# Changing a nanobody against a bacterial outer membrane protein

The target is a bacterial outer membrane protein beta-barrel domain-containing protein.

Target sequence: MYRKILFASLFLTTSFSYGQSGQFFDAPFGGGIGYVPAWYIPNINPVNDQLKQIGMAELSTSGFYSSGIAGYLYIGFVKNLRVGGMGYGGSKSTSETVNNINREVVYSLGGGGVTVEYTLPFIKDIGISVGTVIGAGNLEIDVYRSSGEFSWAGTWEELSDPNFNSNSYNQKLMNSYWMFTPTINLDYPVYRFVSLRLGAGYQITFADDWTANNDQSVSGIPSDLNSNSFFIQSGIFIGFFSF

Starting nanobody, numbered sequentially like the target: QVQLVESGGGLVQPGGSLRLSCVASGFTSILDYFLDMGWFRQAPGKEREGLSRINLAFSDYTSYSDSVKGRFTISRDNAKNTVYLQMNSLKPEDTAVYYCARESPTTRRPGDFVYWGQGTQVTVSS

This is the structural model for those sequences.
């Protein structure tokens, strides 16, 4: 037990010392652009409470897939500091057709901003960076109910008819927010010009009032409905990397 | 196949100057110019020491070890596929075999040089 623990400690120490080779490389350098798919896990329960009451299948509380893009560049005169940007978006929906009545609810979350990150200097071969995203985004909840068949001509006829009745129902609920998103990202260079990412963060949002359709006010929004979300992400970056 | 040939070594007195050249061949694509080349040296009984590196496409991105910073200058001439090391204010401890090296597209980290030249002897007589 003791000898194995001692060898493991020595190996880790040796690996760190060996990974800090290259006397003329004293700080991370370069940057890149990448695709950063993620899995977001917001509190979707306020929406599911409504779905349950109306007898629709609930949205998964285990999260949903998001697509994203990110890029960064190390700042040459401030060691280990990198600045960049990112954007992401994803949605989840539930729908049903019963007695020729179509119902659908779509939950959409998206945002983006400036990234500011610090890369830890004591670890070589792998880039470990802590930082934040400062930006803005939107949470959107779309609800649809319709009956009958859809046609191009019918869509425009419904919009133009001043006697339009309730054959269809469509409401788009939107909430804009500012965000501050602490992150941790692990970057692993697999080739000189290609790096892989695994990361996580927690989106913290500061939201405006909710609006509906053409910027109409919305009352009665549940107090626990917000865009705060834990996420995990992966990524592949193309660029010039020095960690 | 990448080949690197160093030249310009020799005997010089302390305080003198030498200019080493490294002619590279075997470049197959434009991406090869985005790879770093560098200079290393190895004195008898010592470990190989990294001295300087340069990116062929972005030649303003240079690095130097503390032991040679201010005295040695790396530069390149892509028309001749050549990287230079200008060595000034030479000292007896600069006596070593000097090697040119280059990264590969499969290099995981900058500074992990894969291709090496045969070396050129530099002797600074005391």

All structures and outcomes here are computed predictions, not experimental findings.

## Candidate 1

Q: Binder Phe58 in CDR2 rests against target Phe240. Is F58N predicted to be affinity-enhancing, affinity-reducing or affinity-neutral?

A: Affinity-reducing, with no reliable pose. Small, polar asparagine probably suits this aromatic surface poorly.

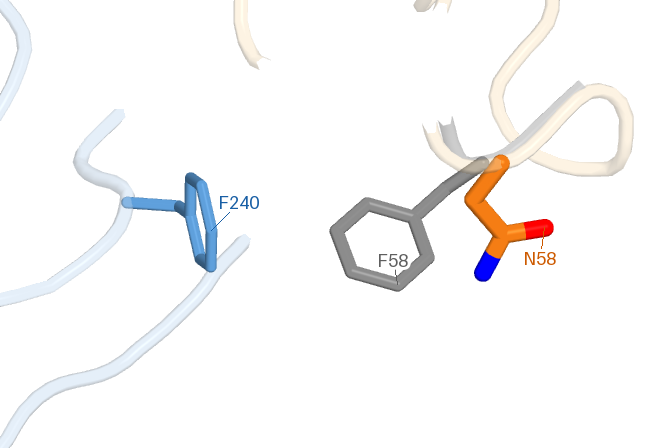
F58N on the earlier pose, with the old side chain gray, the new orange and target Phe240 blue. In every panel, a dashed line is a polar contact in that particular model; the text follows the consensus of the predictions, so the two can differ.

## Candidate 2

Q: In CDR3, Thr107 hydrogen-bonds to target Arg192, Arg108 contacts target Tyr188 and Val190, and Gly111 and Phe113 graze target Phe25 and Phe24, respectively. Which is predicted to bind more tightly, T107Q+R108Y+G111D+F113W or the start?

A: The start. The candidate cannot be placed reliably, leaving the cause unclear.

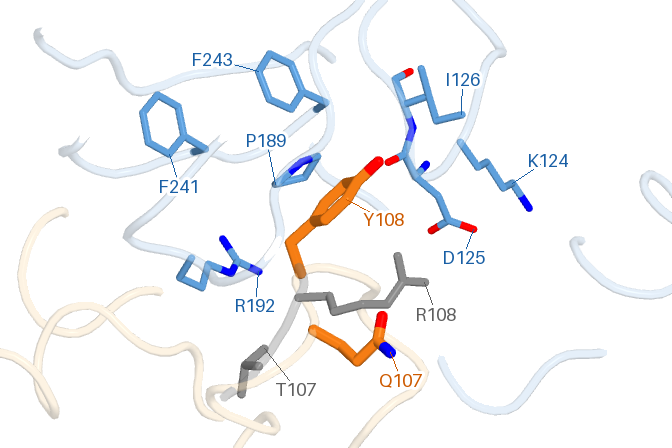
R108Y+T107Q with target Asp125, Pro189 and Arg192.

## Candidate 3

Q: Binder Asp36 and Pro105 engage target Arg192, binder Phe58 meets target Phe240, and binder Val114 has no steady partner. D36F+F58N+P105L+V114A: good or bad for binding?

A: Bad; predicted binding drops and the pose is uncertain. F58N, unfavorable alone, may contribute.

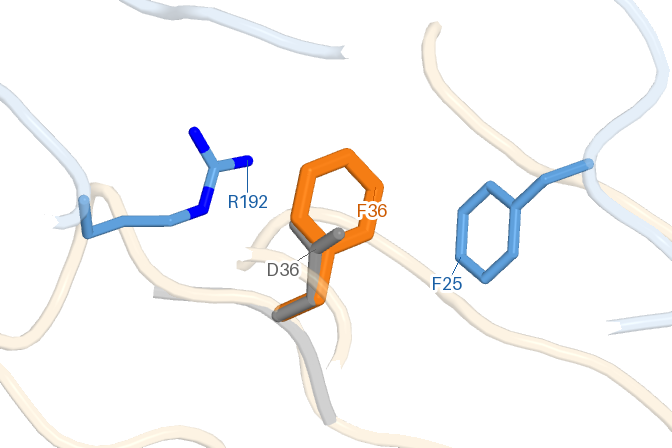
D36F on the earlier pose, with target Phe25 and Arg192.

## Candidate 4

Q: Binder Leu31 grazes target Phe193. Salt bridges link binder Asp36 and Glu103 to target Arg192, and binder Arg109 to target Asp125. Is predicted binding worse or better with L31R+D36E+E103A+R109G?

A: Worse, without a dependable pose. Removing the charges at 103 and 109 may be costly.

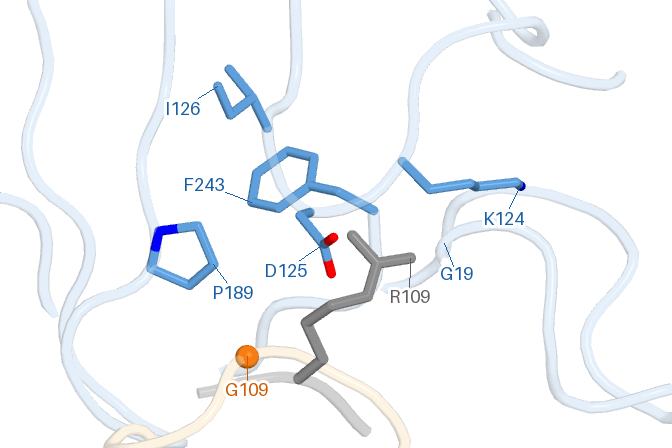
R109G on the earlier pose, with target Lys124 and Asp125.

## Candidate 5

Q: CDR3's Pro105, Thr106 and Arg109 contact target Arg192, Tyr191 and Asp125, respectively; its Phe113 brushes target Phe24. Would modelled binding be better or worse after P105L+T106G+R109W+F113Y?

A: Worse. No clear pose emerges, though glycine might loosen the loop and tryptophan might crowd it.

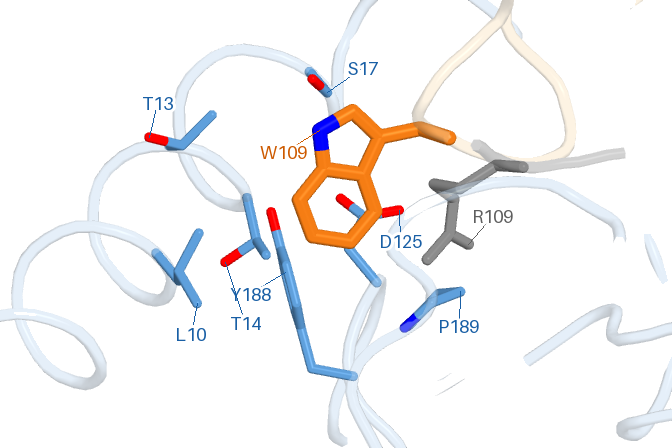
R109W with target Asp125, Tyr188 and Pro189.

## Candidate 6

Q: Pro105 in CDR3 shares a backbone hydrogen bond with target Arg192. Is P105L alone predicted to enhance affinity, reduce it or neither?

A: Enhance it, and P105L is carried forward. Leucine keeps the bond and reaches target Phe193. That hydrophobic contact may outweigh binder Asp36's lost salt bridge and the packing lost by binder Phe58 and Tyr61. Candidates 3 and 5 thus contain a change that helps on its own.

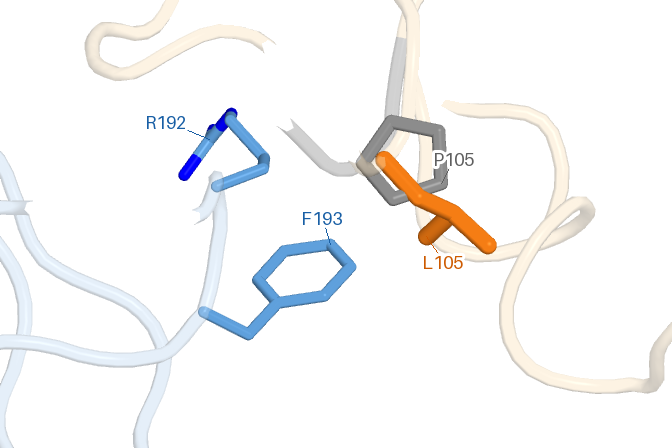
P105L with target Arg192 and Phe193, the old binder overlaid on the new pose.

## Candidate 7

Q: Binder Arg53 touches target Phe24 and Phe25; binder Arg108, target Tyr188 through Val190; and binder Pro110, target Phe29, Arg192 and Ser242. Binder Phe113 grazes target Tyr18. Which is expected to bind more tightly, R53M+R108V+P110S+F113W or the best design so far?

A: The best design so far, by a wide margin. The candidate's placement is uncertain, but valine may lack the reach of binder Arg108.

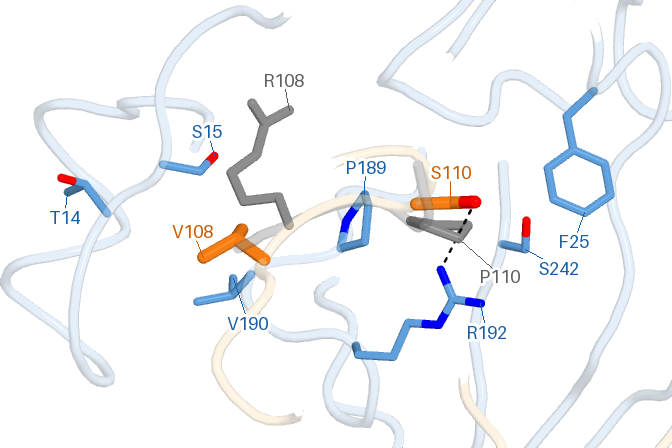
R108V+P110S with target Pro189, Val190, Arg192 and Ser242.

## Candidate 8

Q: Binder Phe34 and Leu105 both lean on target Phe193, binder Gly111 skims target Gly19 through Ser21 and Phe25, and binder Tyr61 lacks steady contact. F34L+Y61W+L105D+G111K: good idea or bad?

A: Bad; predicted binding falls sharply, with no trustworthy pose. Aspartate's charge may be unwelcome beside target Phe193.

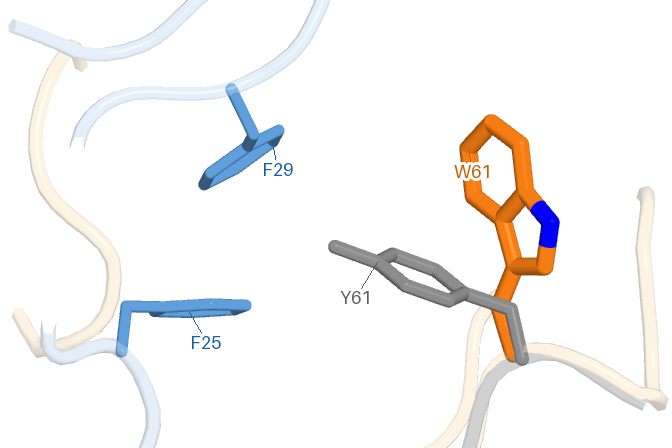
Y61W on the earlier pose, with target Phe25 and Phe29.

## Candidate 9

Q: In CDR1, Phe34 contacts target Phe193 and Phe240, while Asp36 grazes target Phe25. In CDR3, Arg109 pairs with target Asp125, and Pro110 touches target Phe29, Arg192 and Ser242. Is predicted binding worse or better with F34L+D36Y+R109I+P110A?

A: Far better, and all four are kept. The pose shifts: Leu34 meets target Phe29 and Phe240, and Tyr36 lies against target Asp26 and Phe29. Ile109 touches target Asp125 and hydrogen-bonds through its backbone to target Arg192, while Ala110 makes only glancing contacts. Binder Arg53 gains a salt bridge to target Asp26. Tyrosine plausibly suits this acidic, aromatic patch better than aspartate, but no change is isolated.

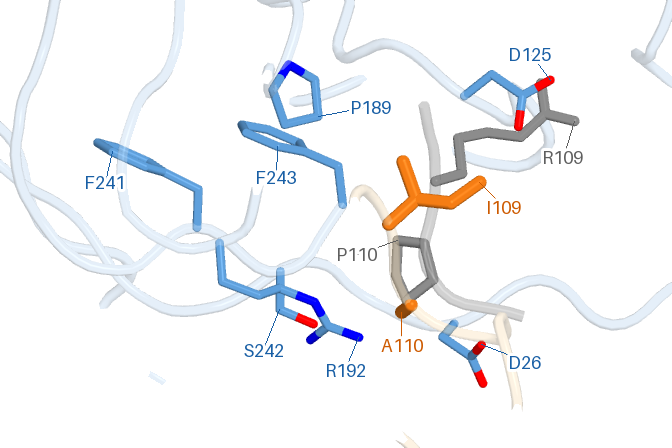
P110A+R109I with target Asp26, Asp125 and Arg192.

## Candidate 10

Q: Binder Leu34 and Tyr36 share target Phe29, binder Ile109 contacts target Asp125 and Arg192, and binder Ala110 brushes target Asp26. Would modelled binding be better or worse after L34F+Y36E+I109R+A110P?

A: Far worse. The pose is unresolved, though glutamate could sacrifice aromatic packing and repel target Asp26.

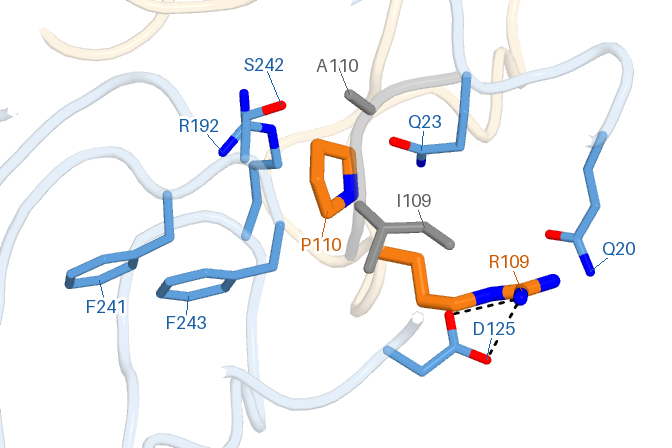
A110P+I109R with target Asp125, Arg192 and Ser242.

## Candidate 11

Q: Binder Ser29 has no steady partner, binder Leu34 and Tyr36 touch target Phe29, and binder Ile109 meets target Asp125. Is S29T+L34F+Y36D+I109R predicted to be affinity-enhancing, affinity-reducing or affinity-neutral?

A: Strongly affinity-reducing. In a shifted pose, Arg109 bonds to target Asp125 and Ser21, Phe34 moves to target Phe193, and Asp36 scarcely reaches the target. Lost packing around target Phe29 probably outweighs the regained salt bridge.

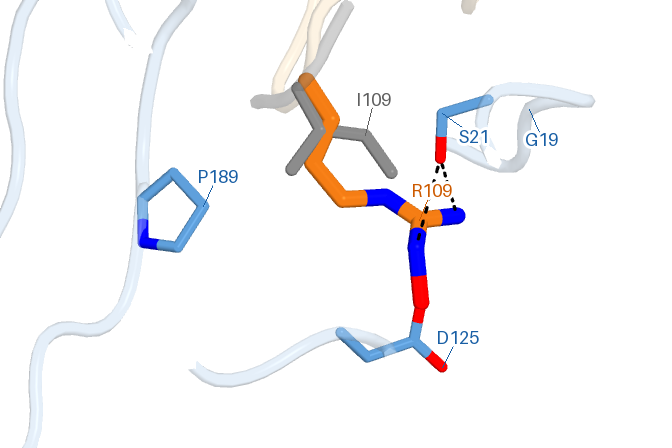
I109R with target Ser21 and Asp125, the old binder overlaid on the new pose.

## Candidate 12

Q: Asn55 in CDR2 sits against target Phe29. Which is predicted to bind more tightly, N55L or the best design so far?

A: The best design so far, by a large margin. Leucine still touches target Phe29, but binder Tyr36 loses target Asp26 and Phe29, and binder Tyr61 loses target Ala27. The bulkier, greasier side chain apparently disturbs its neighbors.

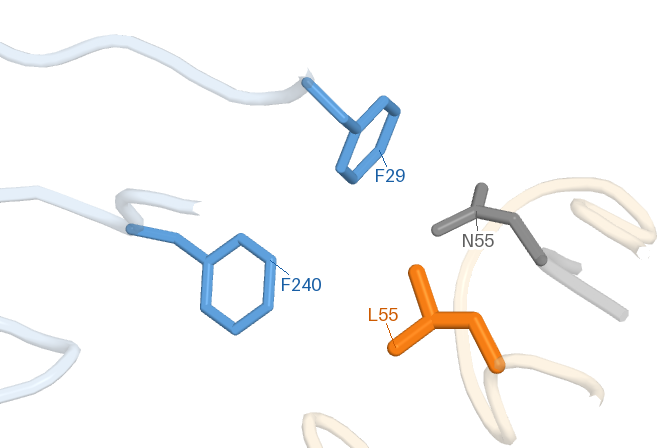
N55L with target Phe29 and Phe240.

## Candidate 13

Q: Ser29 in CDR1 makes no lasting target contact. S29T: good idea or bad?

A: Neither, really. Predicted binding holds about steady, and the change is not kept. Threonine also lacks steady contact, which likely explains this.

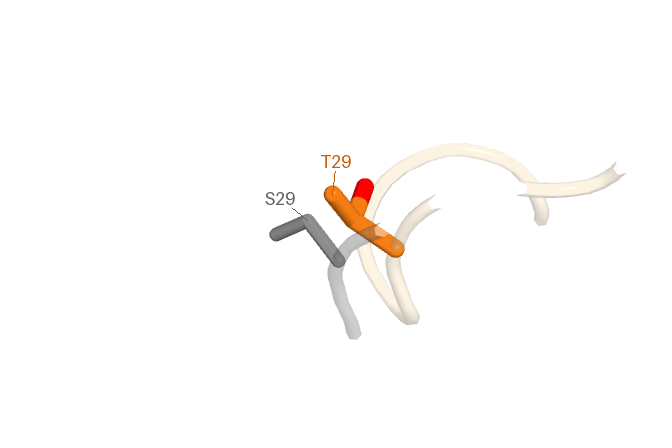
S29T, with no target residue near enough to draw.

## Candidate 14

Q: Ile109 in CDR3 touches target Asp125, and its backbone bonds to target Arg192. Is predicted binding worse or better with I109R?

A: Worse. Arginine gains a salt bridge to target Asp125 but loses that backbone bond. Binder Thr107 and Arg108 also lose hydrogen bonds, to target Arg192 and Asp125 respectively. The loop's network seems worth more than the added charge pair.

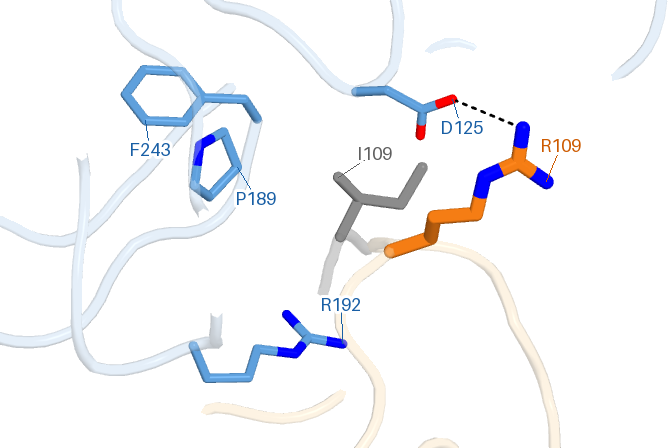
I109R with target Asp125, Pro189 and Arg192.

## Candidate 15

Q: Binder Leu34, Tyr36 and Phe58 gather around target Phe29, while binder Ile109 meets target Asp125 and Arg192. Would modelled binding be better or worse after L34F+Y36D+F58N+I109R?

A: Far worse, with no credible pose. Removing the rings at 36 and 58 probably compounds the cost of I109R.

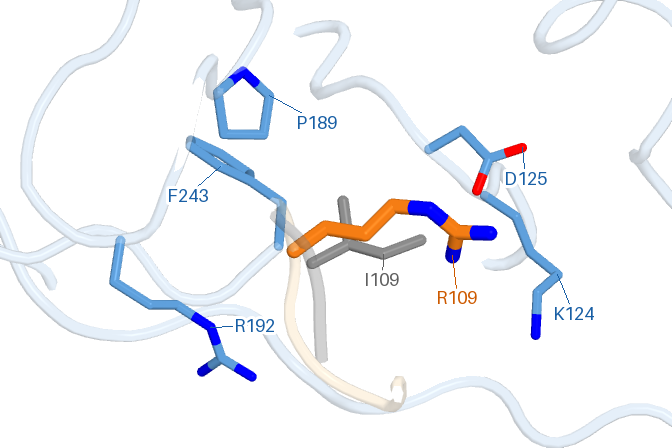
I109R on the earlier pose, with target Lys124, Asp125 and Arg192.

## Candidate 16

Q: Binder Leu34 contacts target Phe29 and Phe240. In CDR3, Thr106 grazes target Tyr191, Thr107 hydrogen-bonds to target Arg192, and Val114 has no steady partner. Is L34F+T106F+T107A+V114A predicted to enhance affinity, reduce it or neither?

A: Enhance it, and all four are kept. Phe34 retains leucine's partners, Phe106 lies against target Tyr191 and Phe193, and Ala114 remains unengaged. Ala107 keeps only the backbone-to-backbone bond with target Arg192, which gains bonds from the backbones of binder Ser104 and Leu105 but loses that of binder Ile109. The added aromatic packing may help, although no change is tested alone.

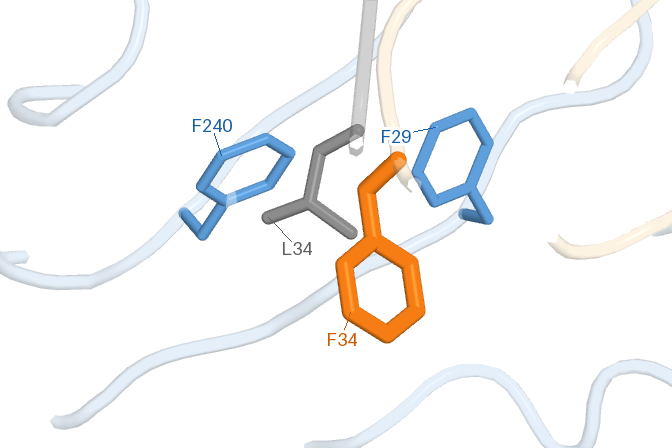
L34F with target Phe29 and Phe240.

## What this target wants from a binder

Candidate 16 is the best overall, with predicted binding far better than the start. It carries D36Y+P105L+T106F+T107A+R109I+P110A+V114A.

Final sequence: QVQLVESGGGLVQPGGSLRLSCVASGFTSILDYFLYMGWFRQAPGKEREGLSRINLAFSDYTSYSDSVKGRFTISRDNAKNTVYLQMNSLKPEDTAVYYCARESLFARIAGDFAYWGQGTQVTVSS

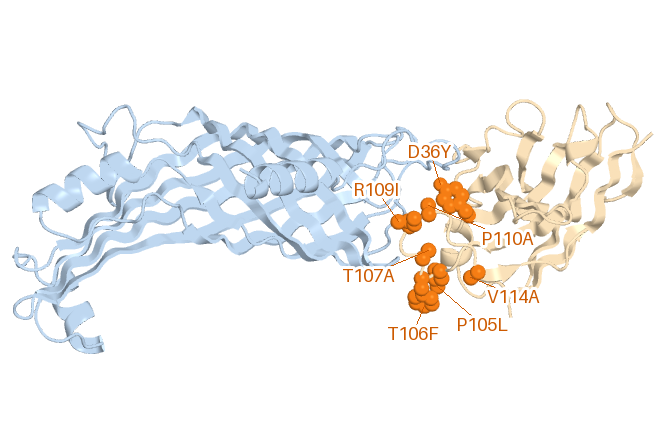
The final complex, with the target pale blue, the binder pale orange and side chains differing from the start as orange spheres.

The predictions favor covering two aromatic patches. Around target Phe29 and Phe240, the better binders offer leucine or phenylalanine at 34, aromatic Tyr36, Phe58 and Tyr61, and small, polar Asn55. At target Tyr191 and Phe193, the best offers hydrophobic Leu105 and Phe106, though only Leu105 is supported by a single change.

They also favor a polar network. Target Arg192 takes hydrogen bonds from the CDR3 backbone and a salt bridge from binder Glu103, while binder Arg53 and Arg108 pair with target Asp26 and Asp125, respectively. Isoleucine at binder position 109 appears to support this network better than arginine.

The predictions argue against N55L, F58N and I109R and, less certainly, against acidic side chains at binder positions 36 and 105. An extra salt bridge or hydrophobic side chain is not favored when it costs the neighboring residues their contacts.